Redesigning a minibinder against a bacterial methyltransferase

The target is a bacterial 3-demethylubiquinone-9 3-methyltransferase.

Target sequence: MTFAVTTHLNFRGQARAALDFYQHVFGGEQTVMTYGAMGQAQLAGSPDHVIWGQVAAQDGFRIMAFDVQAGHDHDAGTNAFYVSLRGTSADAVRQRWEALAEGAAILQPIGPSAWSPLYGMLADKFGITWIVDVDPRS

Starting binder sequence: MTAEERRELAEILNKLVARGEKVYEALDKVEKRIERLRASGNEPSEELLEAQRILEKTKKRLQKAMLKVKKEYMSN

This is the structural model for those sequences.
Amino acid sequence: MTFAVTTHLNFRGQARAALDFYQHVFGGEQTVMTYGAMGQAQLAGSPDHVIWGQVAAQDGFRIMAFDVQAGHDHDAGTNAFYVSLRGTSADAVRQRWEALAEGAAILQPIGPSAWSPLYGMLADKFGITWIVDVDPRS
Amino acid sequence: MTAEERRELAEILNKLVARGEKVYEALDKVEKRIERLRASGNEPSEELLEAQRILEKTKKRLQKAMLKVKKEYMSN
């Protein structure tokens, strides 16, 4: 294996709360390194802000997050990209959807679509937009 | 790496981070005391300056340890 690609989310002080939420949704292990613990508190708006954090679960789910440095702009954008969650079990996918939907804006309710037996789209409570579906080859 | 080994590395990393946060808090307090002393026209004692030097070394050692454990955790 010569490289890996991982979603790395950017926040303005909410990275720990977002990682707590994704650990709630997906399970697995959370690790968080703060600007204070790394001796770089002068770079952050708070020593408790996250310089690097991750949730990783045994089923392959992995997401990283950090908080912007003090004085740097943060722009979450609107529609440059979305995160695709695709599973092989309709029950497991629906369960993850229900947890992700807590506090979310539903853009497309989960259900059958012309292209997938289970499809949905939401913007979660941290502003991350998810496209969720079942792999038709399951 | 097994799932149990991965959980152990994550736990070790999180414990090192918690210790780093405590060292940051102590160093911040020491630095602020030195600043207040100098603003009042006083010099900090040699004992206070030595405590600052020790805390700075501890901070650097914890940072190195955190990065090494993170590397191990991420390599698998």

All structures and binding effects here are computed, not observed in experiments.

Trial 1 is Asn14Leu, in the binder's first helix. Asn14 hydrogen bonds to the backbone of target Gln30 and Val32 and rests against Thr31. The sequence containing Asn14Leu is predicted to bind far more loosely than the start, which remains the working design. No reliable bound structure emerges. An asparagine amide can both donate and accept hydrogen bonds along an exposed strand edge, whereas leucine probably covers those backbone groups without satisfying them.

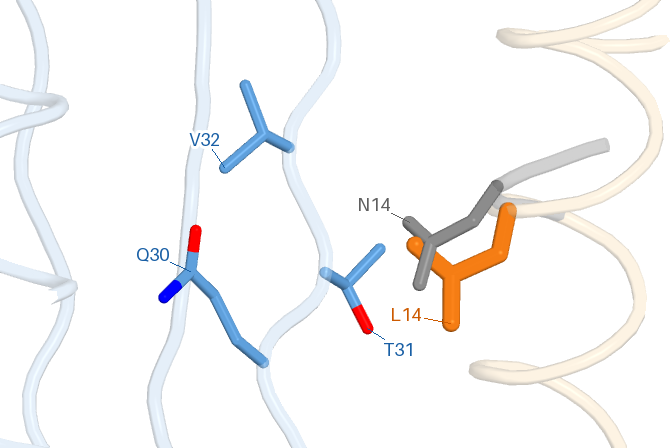
Asn14Leu beside target Gln30, Thr31 and Val32, with the old side chain gray, the new one orange and target residues blue. Each close-up shows one of several predicted models, with close polar atoms joined by dashes; a bond that most other predictions lack is treated as absent in the text.

Trial 2 is Leu67Val, in the second helix, where the leucine lies against Met38 on a target helix. The computed verdict is reduced binding, so Leu67 stays. Valine only grazes Met38, and binder Tyr73 loses its packing on target Thr31. The shorter side chain probably lacks the reach for this hydrophobic contact.

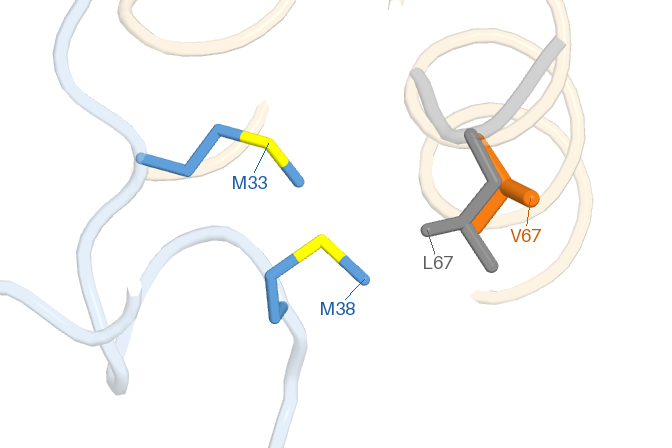
Leu67Val with target Met33 and Met38.

Trial 3 combines Asn14Ser, Glu21Ala and Tyr24Lys in the first helix. Asn14 binds the strand edge, and Tyr24 covers target Gly36, Ala41 and Pro47. Glu21 pairs with target Arg16, hydrogen bonds to Thr34 and touches Ala37, while sitting near the like-charged Asp48. Judged against the working design, the variant's predicted hold is much looser, and it is dropped. The complex cannot be modelled with confidence. Losing the amide could be enough, given trial 1, but the three effects cannot be separated.

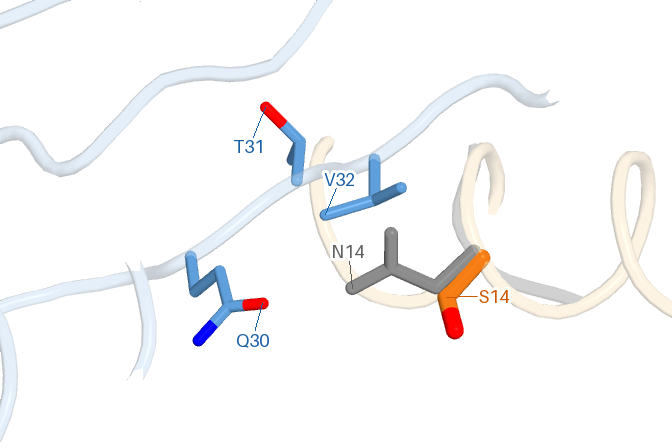
Asn14Ser near target Gln30, Thr31 and Val32, with the variant overlaid on the earlier design's pose.

Trial 4 is Gln63Val, in the second helix. Gln63 touches target Met38 and hydrogen bonds to its backbone. The sequence containing Gln63Val is predicted to bind more tightly and becomes the working design. Valine keeps the packing without the hydrogen bond. Elsewhere, binder Arg6 no longer sits close to the like-charged target Arg62, while binder Leu13 and Lys59 lose their packing on target Met33 and Gly39, respectively. A compact nonpolar group may suit methionine better than a flexible amide, and reduced repulsion may help too.

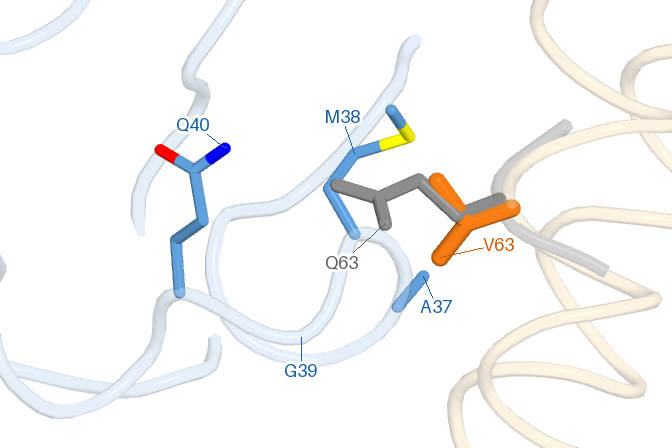
Gln63Val with target Ala37, Met38, Gly39 and Gln40.

Trial 5 is Lys70Arg, at a second-helix lysine that lies against target Met33 and Trp52. The computed verdict is sharply reduced binding, and Lys70 is kept. The variant has no dependable docked arrangement. Since the charge is conserved, shape is the likely issue: lysine's slender chain may fit along these side chains where a broad guanidinium group cannot.

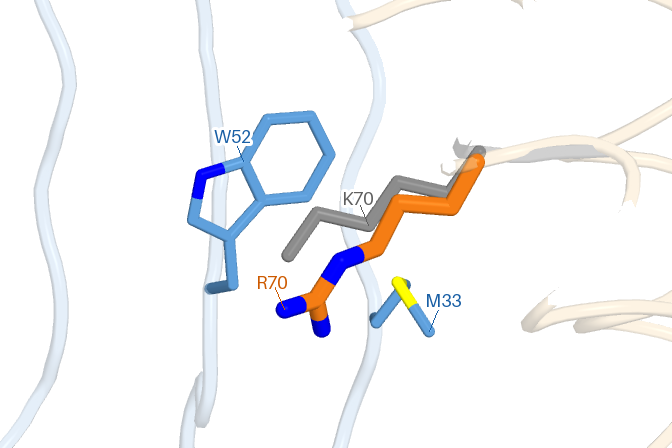
Lys70Arg near target Met33 and Trp52, with the variant placed on the earlier design's pose.

Trial 6 is Ala3Met, near the start of the first helix, where alanine touches Gln58 in a target loop. The variant's modelled hold is looser than the working design's, so it is set aside. Methionine touches the same glutamine and finds no new partner. The contacts do not explain the loss.

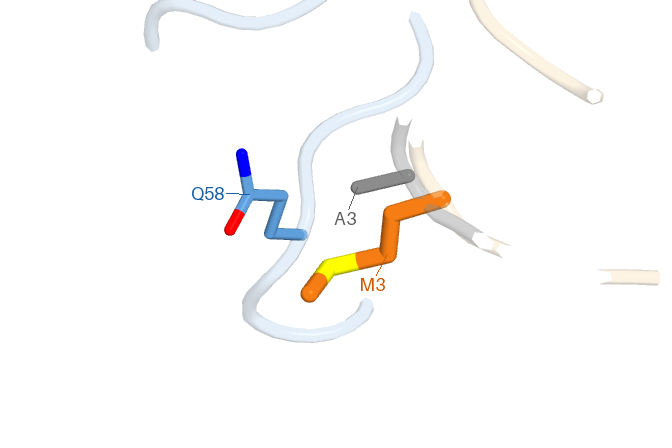
Ala3Met beside target Gln58.

Trial 7 brings together Ala3Lys, Leu67Ile and Lys70Tyr. The original residues contact target Gln58, Met38 and the Met33/Trp52 pair, respectively. This sequence is predicted to bind far more loosely and is not kept. Its placement on the target is uncertain. A bulky ring at position 70 is a plausible cause, but each of these positions has already proved sensitive alone.

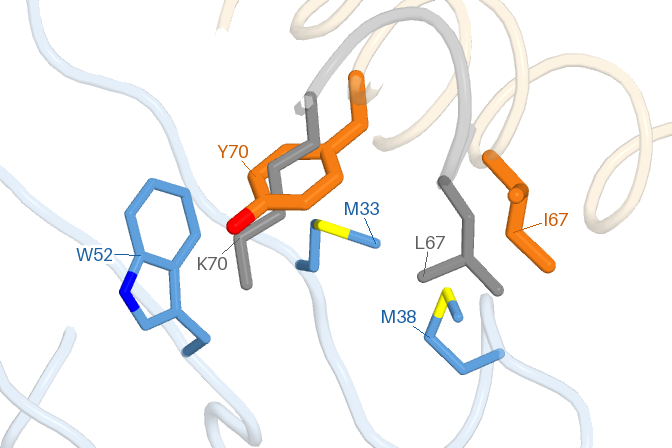
Lys70Tyr and Leu67Ile with target Met33, Met38 and Trp52.

Trial 8 combines Met66Phe, Lys70Val and Asn76Pro. Met66, in the second helix, rests on target Ala37 and Met38, Lys70 lies on Met33 and Trp52, and the terminal Asn76 has no consistent partner. The predicted verdict is greatly reduced binding, leaving the working design unchanged. No convincing complex appears. Valine may be too short to replace lysine's chain, or phenylalanine too rigid to replace methionine, but neither is tested alone.

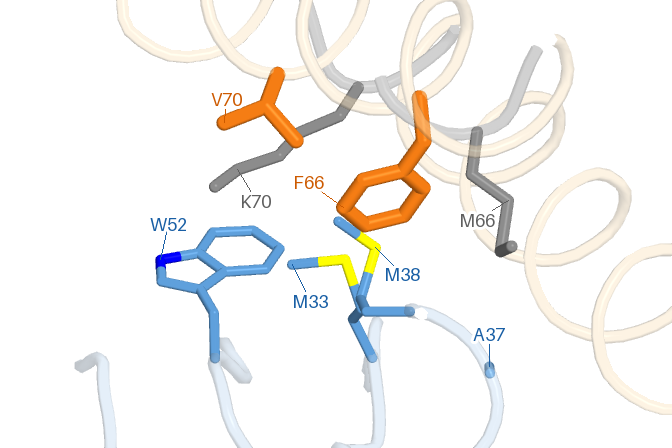
Met66Phe and Lys70Val with target Met33, Ala37, Met38 and Trp52.

Trial 9 is Leu13Thr, at a first-helix leucine that packs against target Thr31. Compared with the working design, the predicted hold is much looser, so leucine stays. Threonine still touches Thr31, but neighboring binder Asn14 no longer does, while binder Arg6 picks up target Ala56 and binder Met74 picks up target Met64. A polar, beta-branched residue may unsettle the helix beside the asparagine, though the contacts hardly account for so large a drop.

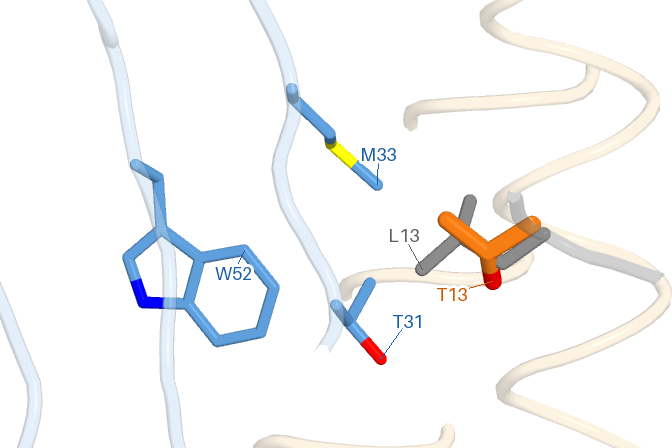
Leu13Thr with target Thr31, Met33 and Trp52.

Trial 10 is Arg6Tyr, at a first-helix position with no consistent target contact in the working design. The sequence containing Arg6Tyr is expected to bind more loosely and is discarded. Tyrosine hydrogen bonds to target Arg62, and binder Lys59 and Met74 gain packing on target Gly39 and Met64, respectively. These additions leave the result unexplained, and they show that extra contacts need not improve a prediction.

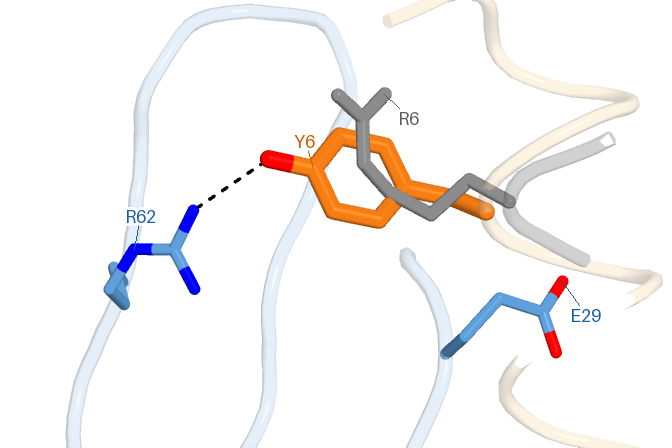
Arg6Tyr with target Glu29 and Arg62.

Trial 11 introduces Arg6Glu, Ala10Glu and Lys59Glu. Arg6 has no regular partner, Ala10 sits against target Glu29, and Lys59, in the second helix, just brushes target Gly39. The computed verdict is severely reduced binding, and none of the three is kept. The model finds no trustworthy binding mode. Placing a carboxylate at position 10, right against Glu29, could cause both crowding and repulsion, although the other substitutions may contribute.

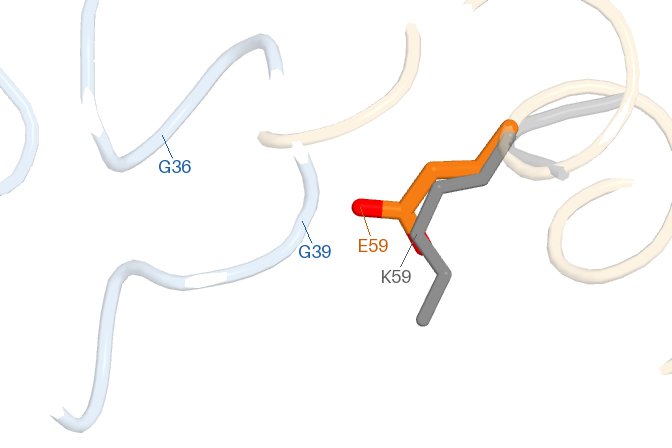
Lys59Glu near target Gly36 and Gly39, with the variant superimposed on the earlier design's pose.

Trial 12 is Glu21Asp. At this stage Glu21 hydrogen bonds to target Thr34 and touches Ala37. Judged against the working design, the variant's predicted hold is firmer, and Asp21 is carried forward. Aspartate retains the hydrogen bond and gives up the Ala37 contact. The shorter side chain may make the same bond while sacrificing less flexibility.

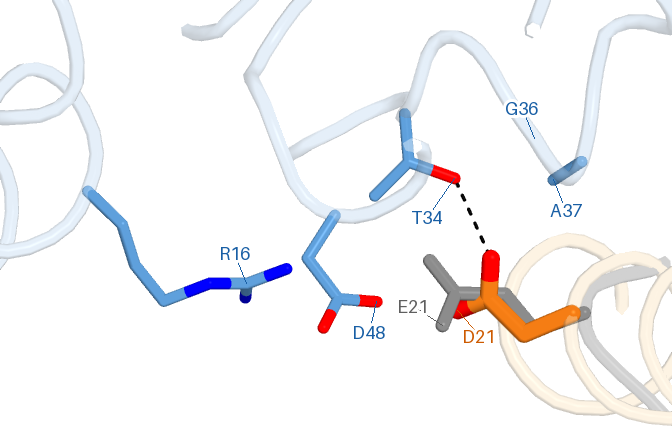
Glu21Asp with target Arg16, Thr34, Gly36, Ala37 and Asp48.

Trial 13 combines Arg38Glu, Glu43Gly and Lys59Gln. Binder Arg38, in the first helix, and Glu43, in the connecting loop, make no lasting target contact, while Lys59 grazes target Gly39. This sequence is predicted to bind more tightly, and all three substitutions enter the working design. Gln59 packs against Gly39, while the other two stay out of contact. A neutral amide may settle more easily against that loop, but the altered charge or the glycine could also matter.

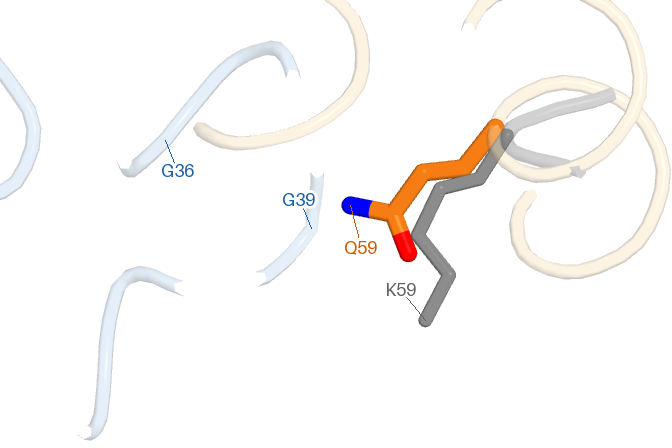
Lys59Gln with target Gly36 and Gly39.

Trial 14 is Arg6Glu with Leu13Ala and Tyr24Trp. Arg6 now brushes target Glu29, Leu13 rests on Thr31, and Tyr24 covers Gly36, Ala41 and Pro47. The modelled verdict is reduced binding, so the set is dropped. Glu6 touches target Glu29 and Ala56 and hydrogen bonds to Gln58, Ala13 scarcely reaches Thr31, and Trp24 covers the same patch as tyrosine. Binder Met66 gains target Met33, binder Tyr73 gains a hydrogen bond to Thr31, and binder Met74 trades Trp52 for Met64. Binder Asn14 loses its Thr31 packing and its bond to Val32. That weakened anchor may outweigh the gains, and it again accompanies a smaller residue at 13, though no substitution is isolated.

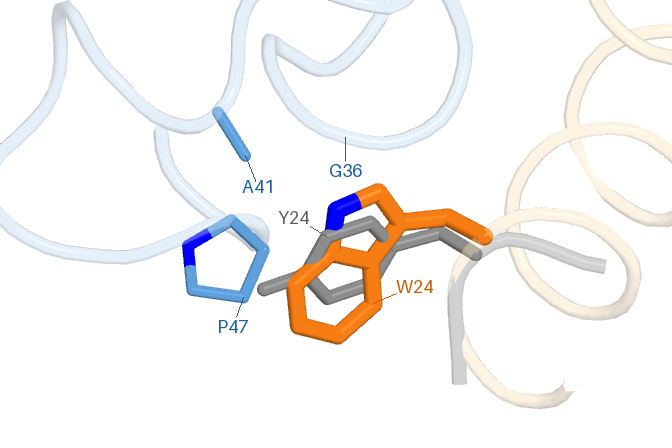
Tyr24Trp with target Gly36, Ala41 and Pro47.

Trial 15 is Asp21Met, replacing the hydrogen bond partner of target Thr34. The variant's predicted hold is neither clearly firmer nor looser than the working design's, and Asp21 stays. Methionine spreads across target Thr34, Gly36, Ala37, Pro47 and Asp48. Broader packing appears to compensate for the lost bond, so this position does not seem to require a charge.

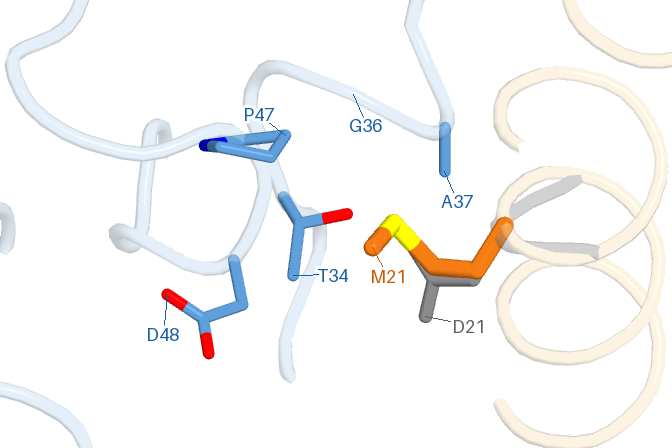
Asp21Met with target Thr34, Gly36, Ala37, Pro47 and Asp48.

Trial 16 combines Met66Arg, Lys68Arg and Lys70Arg in the second helix. Met66 lies on target Ala37 and Met38, Lys68 has no steady partner, and Lys70 rests on Trp52. The sequence is predicted to bind far more loosely and is not adopted. No credible bound structure results. Lys70Arg did this alone in trial 5 and may suffice here, although a charge at position 66 would also face a nonpolar surface.

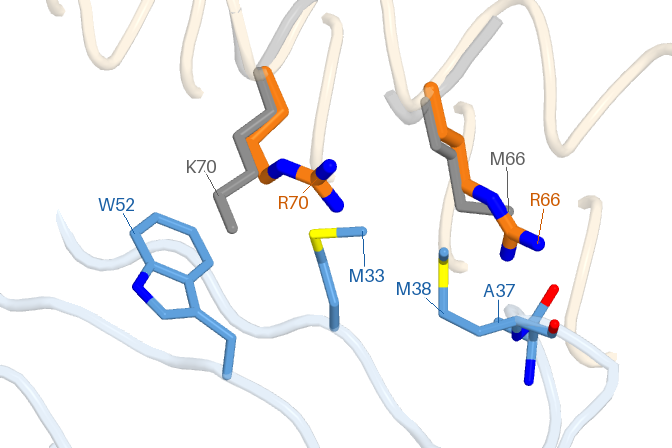
Lys70Arg and Met66Arg near target Met33, Ala37, Met38 and Trp52, with the variant overlaid on the earlier design's pose.

Trial 17 is Lys60Arg, at a second-helix lysine without a regular target contact. The computed verdict is essentially unchanged binding, and Lys60 is retained. Arginine finds no partner either. The exchange that is so costly at position 70 is probably harmless here because nothing on the target has to accommodate it.

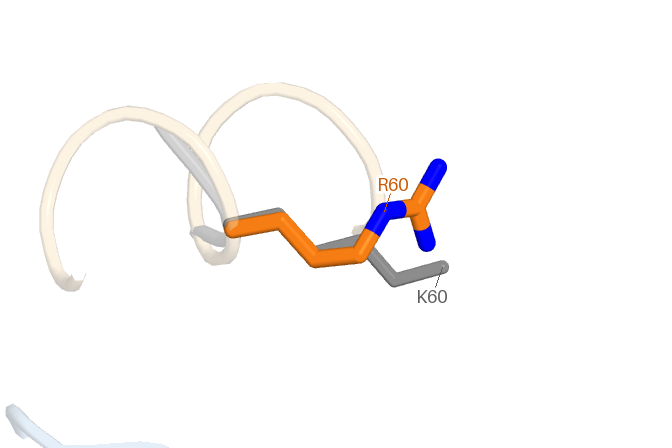
Lys60Arg, with no target residue near enough to be drawn.

Trial 18 combines Asp21Thr, Tyr73Trp and Met74Leu. Asp21 bonds to target Thr34. Near the end of the second helix, Tyr73 touches target Thr31 and hydrogen bonds to Gln54, while Met74 lies on Trp52 and Gln54. Against the working design, the predicted hold is looser, so the variant is set aside. Thr21 only skims target Thr34 and Ala37, Trp73 touches Glu29 and Thr31 without the Gln54 bond, and Leu74 just brushes Trp52, Gln54, Arg62 and Met64. Binder Asn14 also loses its bond to target Val32, and binder Met66 slips off Ala37. The cost probably reflects lost hydrogen bonds and thinner packing together.

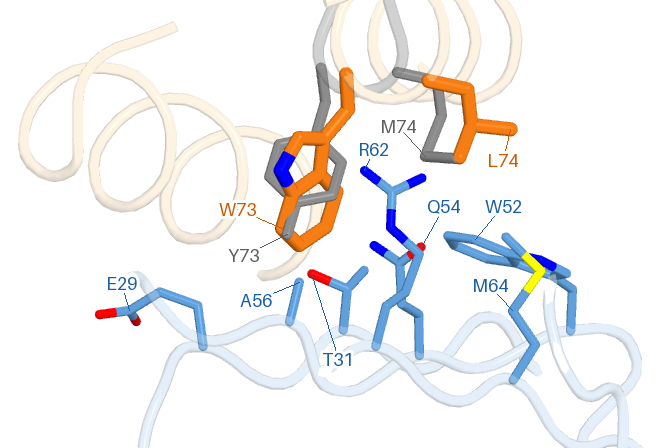
Tyr73Trp and Met74Leu with target Glu29, Thr31, Trp52, Gln54, Ala56, Arg62 and Met64.

Trial 19 is Gly43Glu, restoring the original residue at a binder loop position with no steady target contact. The sequence is predicted to bind about as tightly as before, and Gly43 stays. Glutamate also remains out of contact. This suggests that the gain in trial 13 comes from Lys59Gln, Arg38Glu or both.

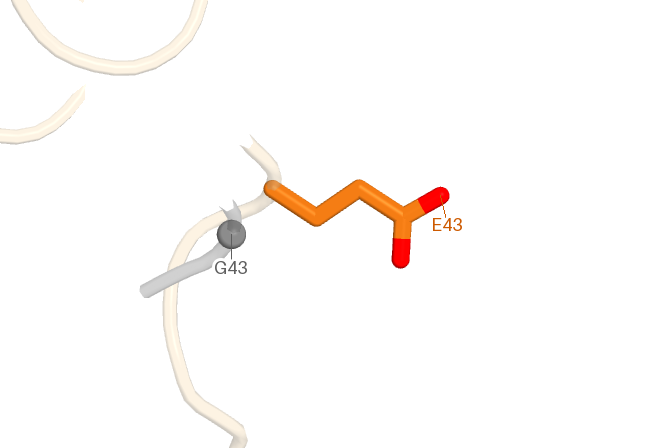
Gly43Glu, with no target residue within drawing range.

The best design overall carries Glu21Asp, Arg38Glu, Glu43Gly, Lys59Gln and Gln63Val. It is predicted to bind far better than the start, with a confidently modelled interface.

Final binder sequence: MTAEERRELAEILNKLVARGDKVYEALDKVEKRIERLEASGNGPSEELLEAQRILEKTQKRLVKAMLKVKKEYMSN

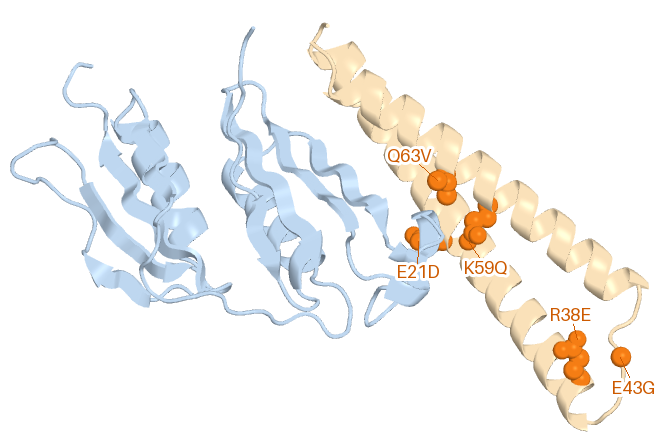
The whole final complex, with the target pale blue, the binder pale orange and side chains that differ from the start as orange spheres.

On the binder's first helix, the predictions favor an amide at 14 to hydrogen bond with the backbone of target Gln30 and Val32, with leucine beside it at 13 over Thr31. Small residues remain at 3 and 10, facing target Gln58 and Glu29. Position 21 accepts either a short hydrogen bonder to target Thr34 or a methionine that packs more widely. An aromatic ring at 24 covers target Gly36, Ala41 and Pro47, though its contribution is never isolated.

On the second helix, the predictions favor nonpolar side chains around target Met38: valine at 63 and the longer leucine at 67, alongside the original Met66. Lysine at 70 against target Trp52 is preferred to every replacement tried. With less direct evidence, they also favor Gln59 against target Gly39, Tyr73 bonding to Gln54, and Met74 on Trp52 and Gln54.

They argue against removing the amide at 14, shortening 13 or 67, putting arginine at 70, adding bulk at 3 or tyrosine at 6, and, more tentatively, placing an acid against target Glu29. Preserving the strand-edge hydrogen bonds and the fit around target Met38 and Trp52 appears to matter more than adding contacts.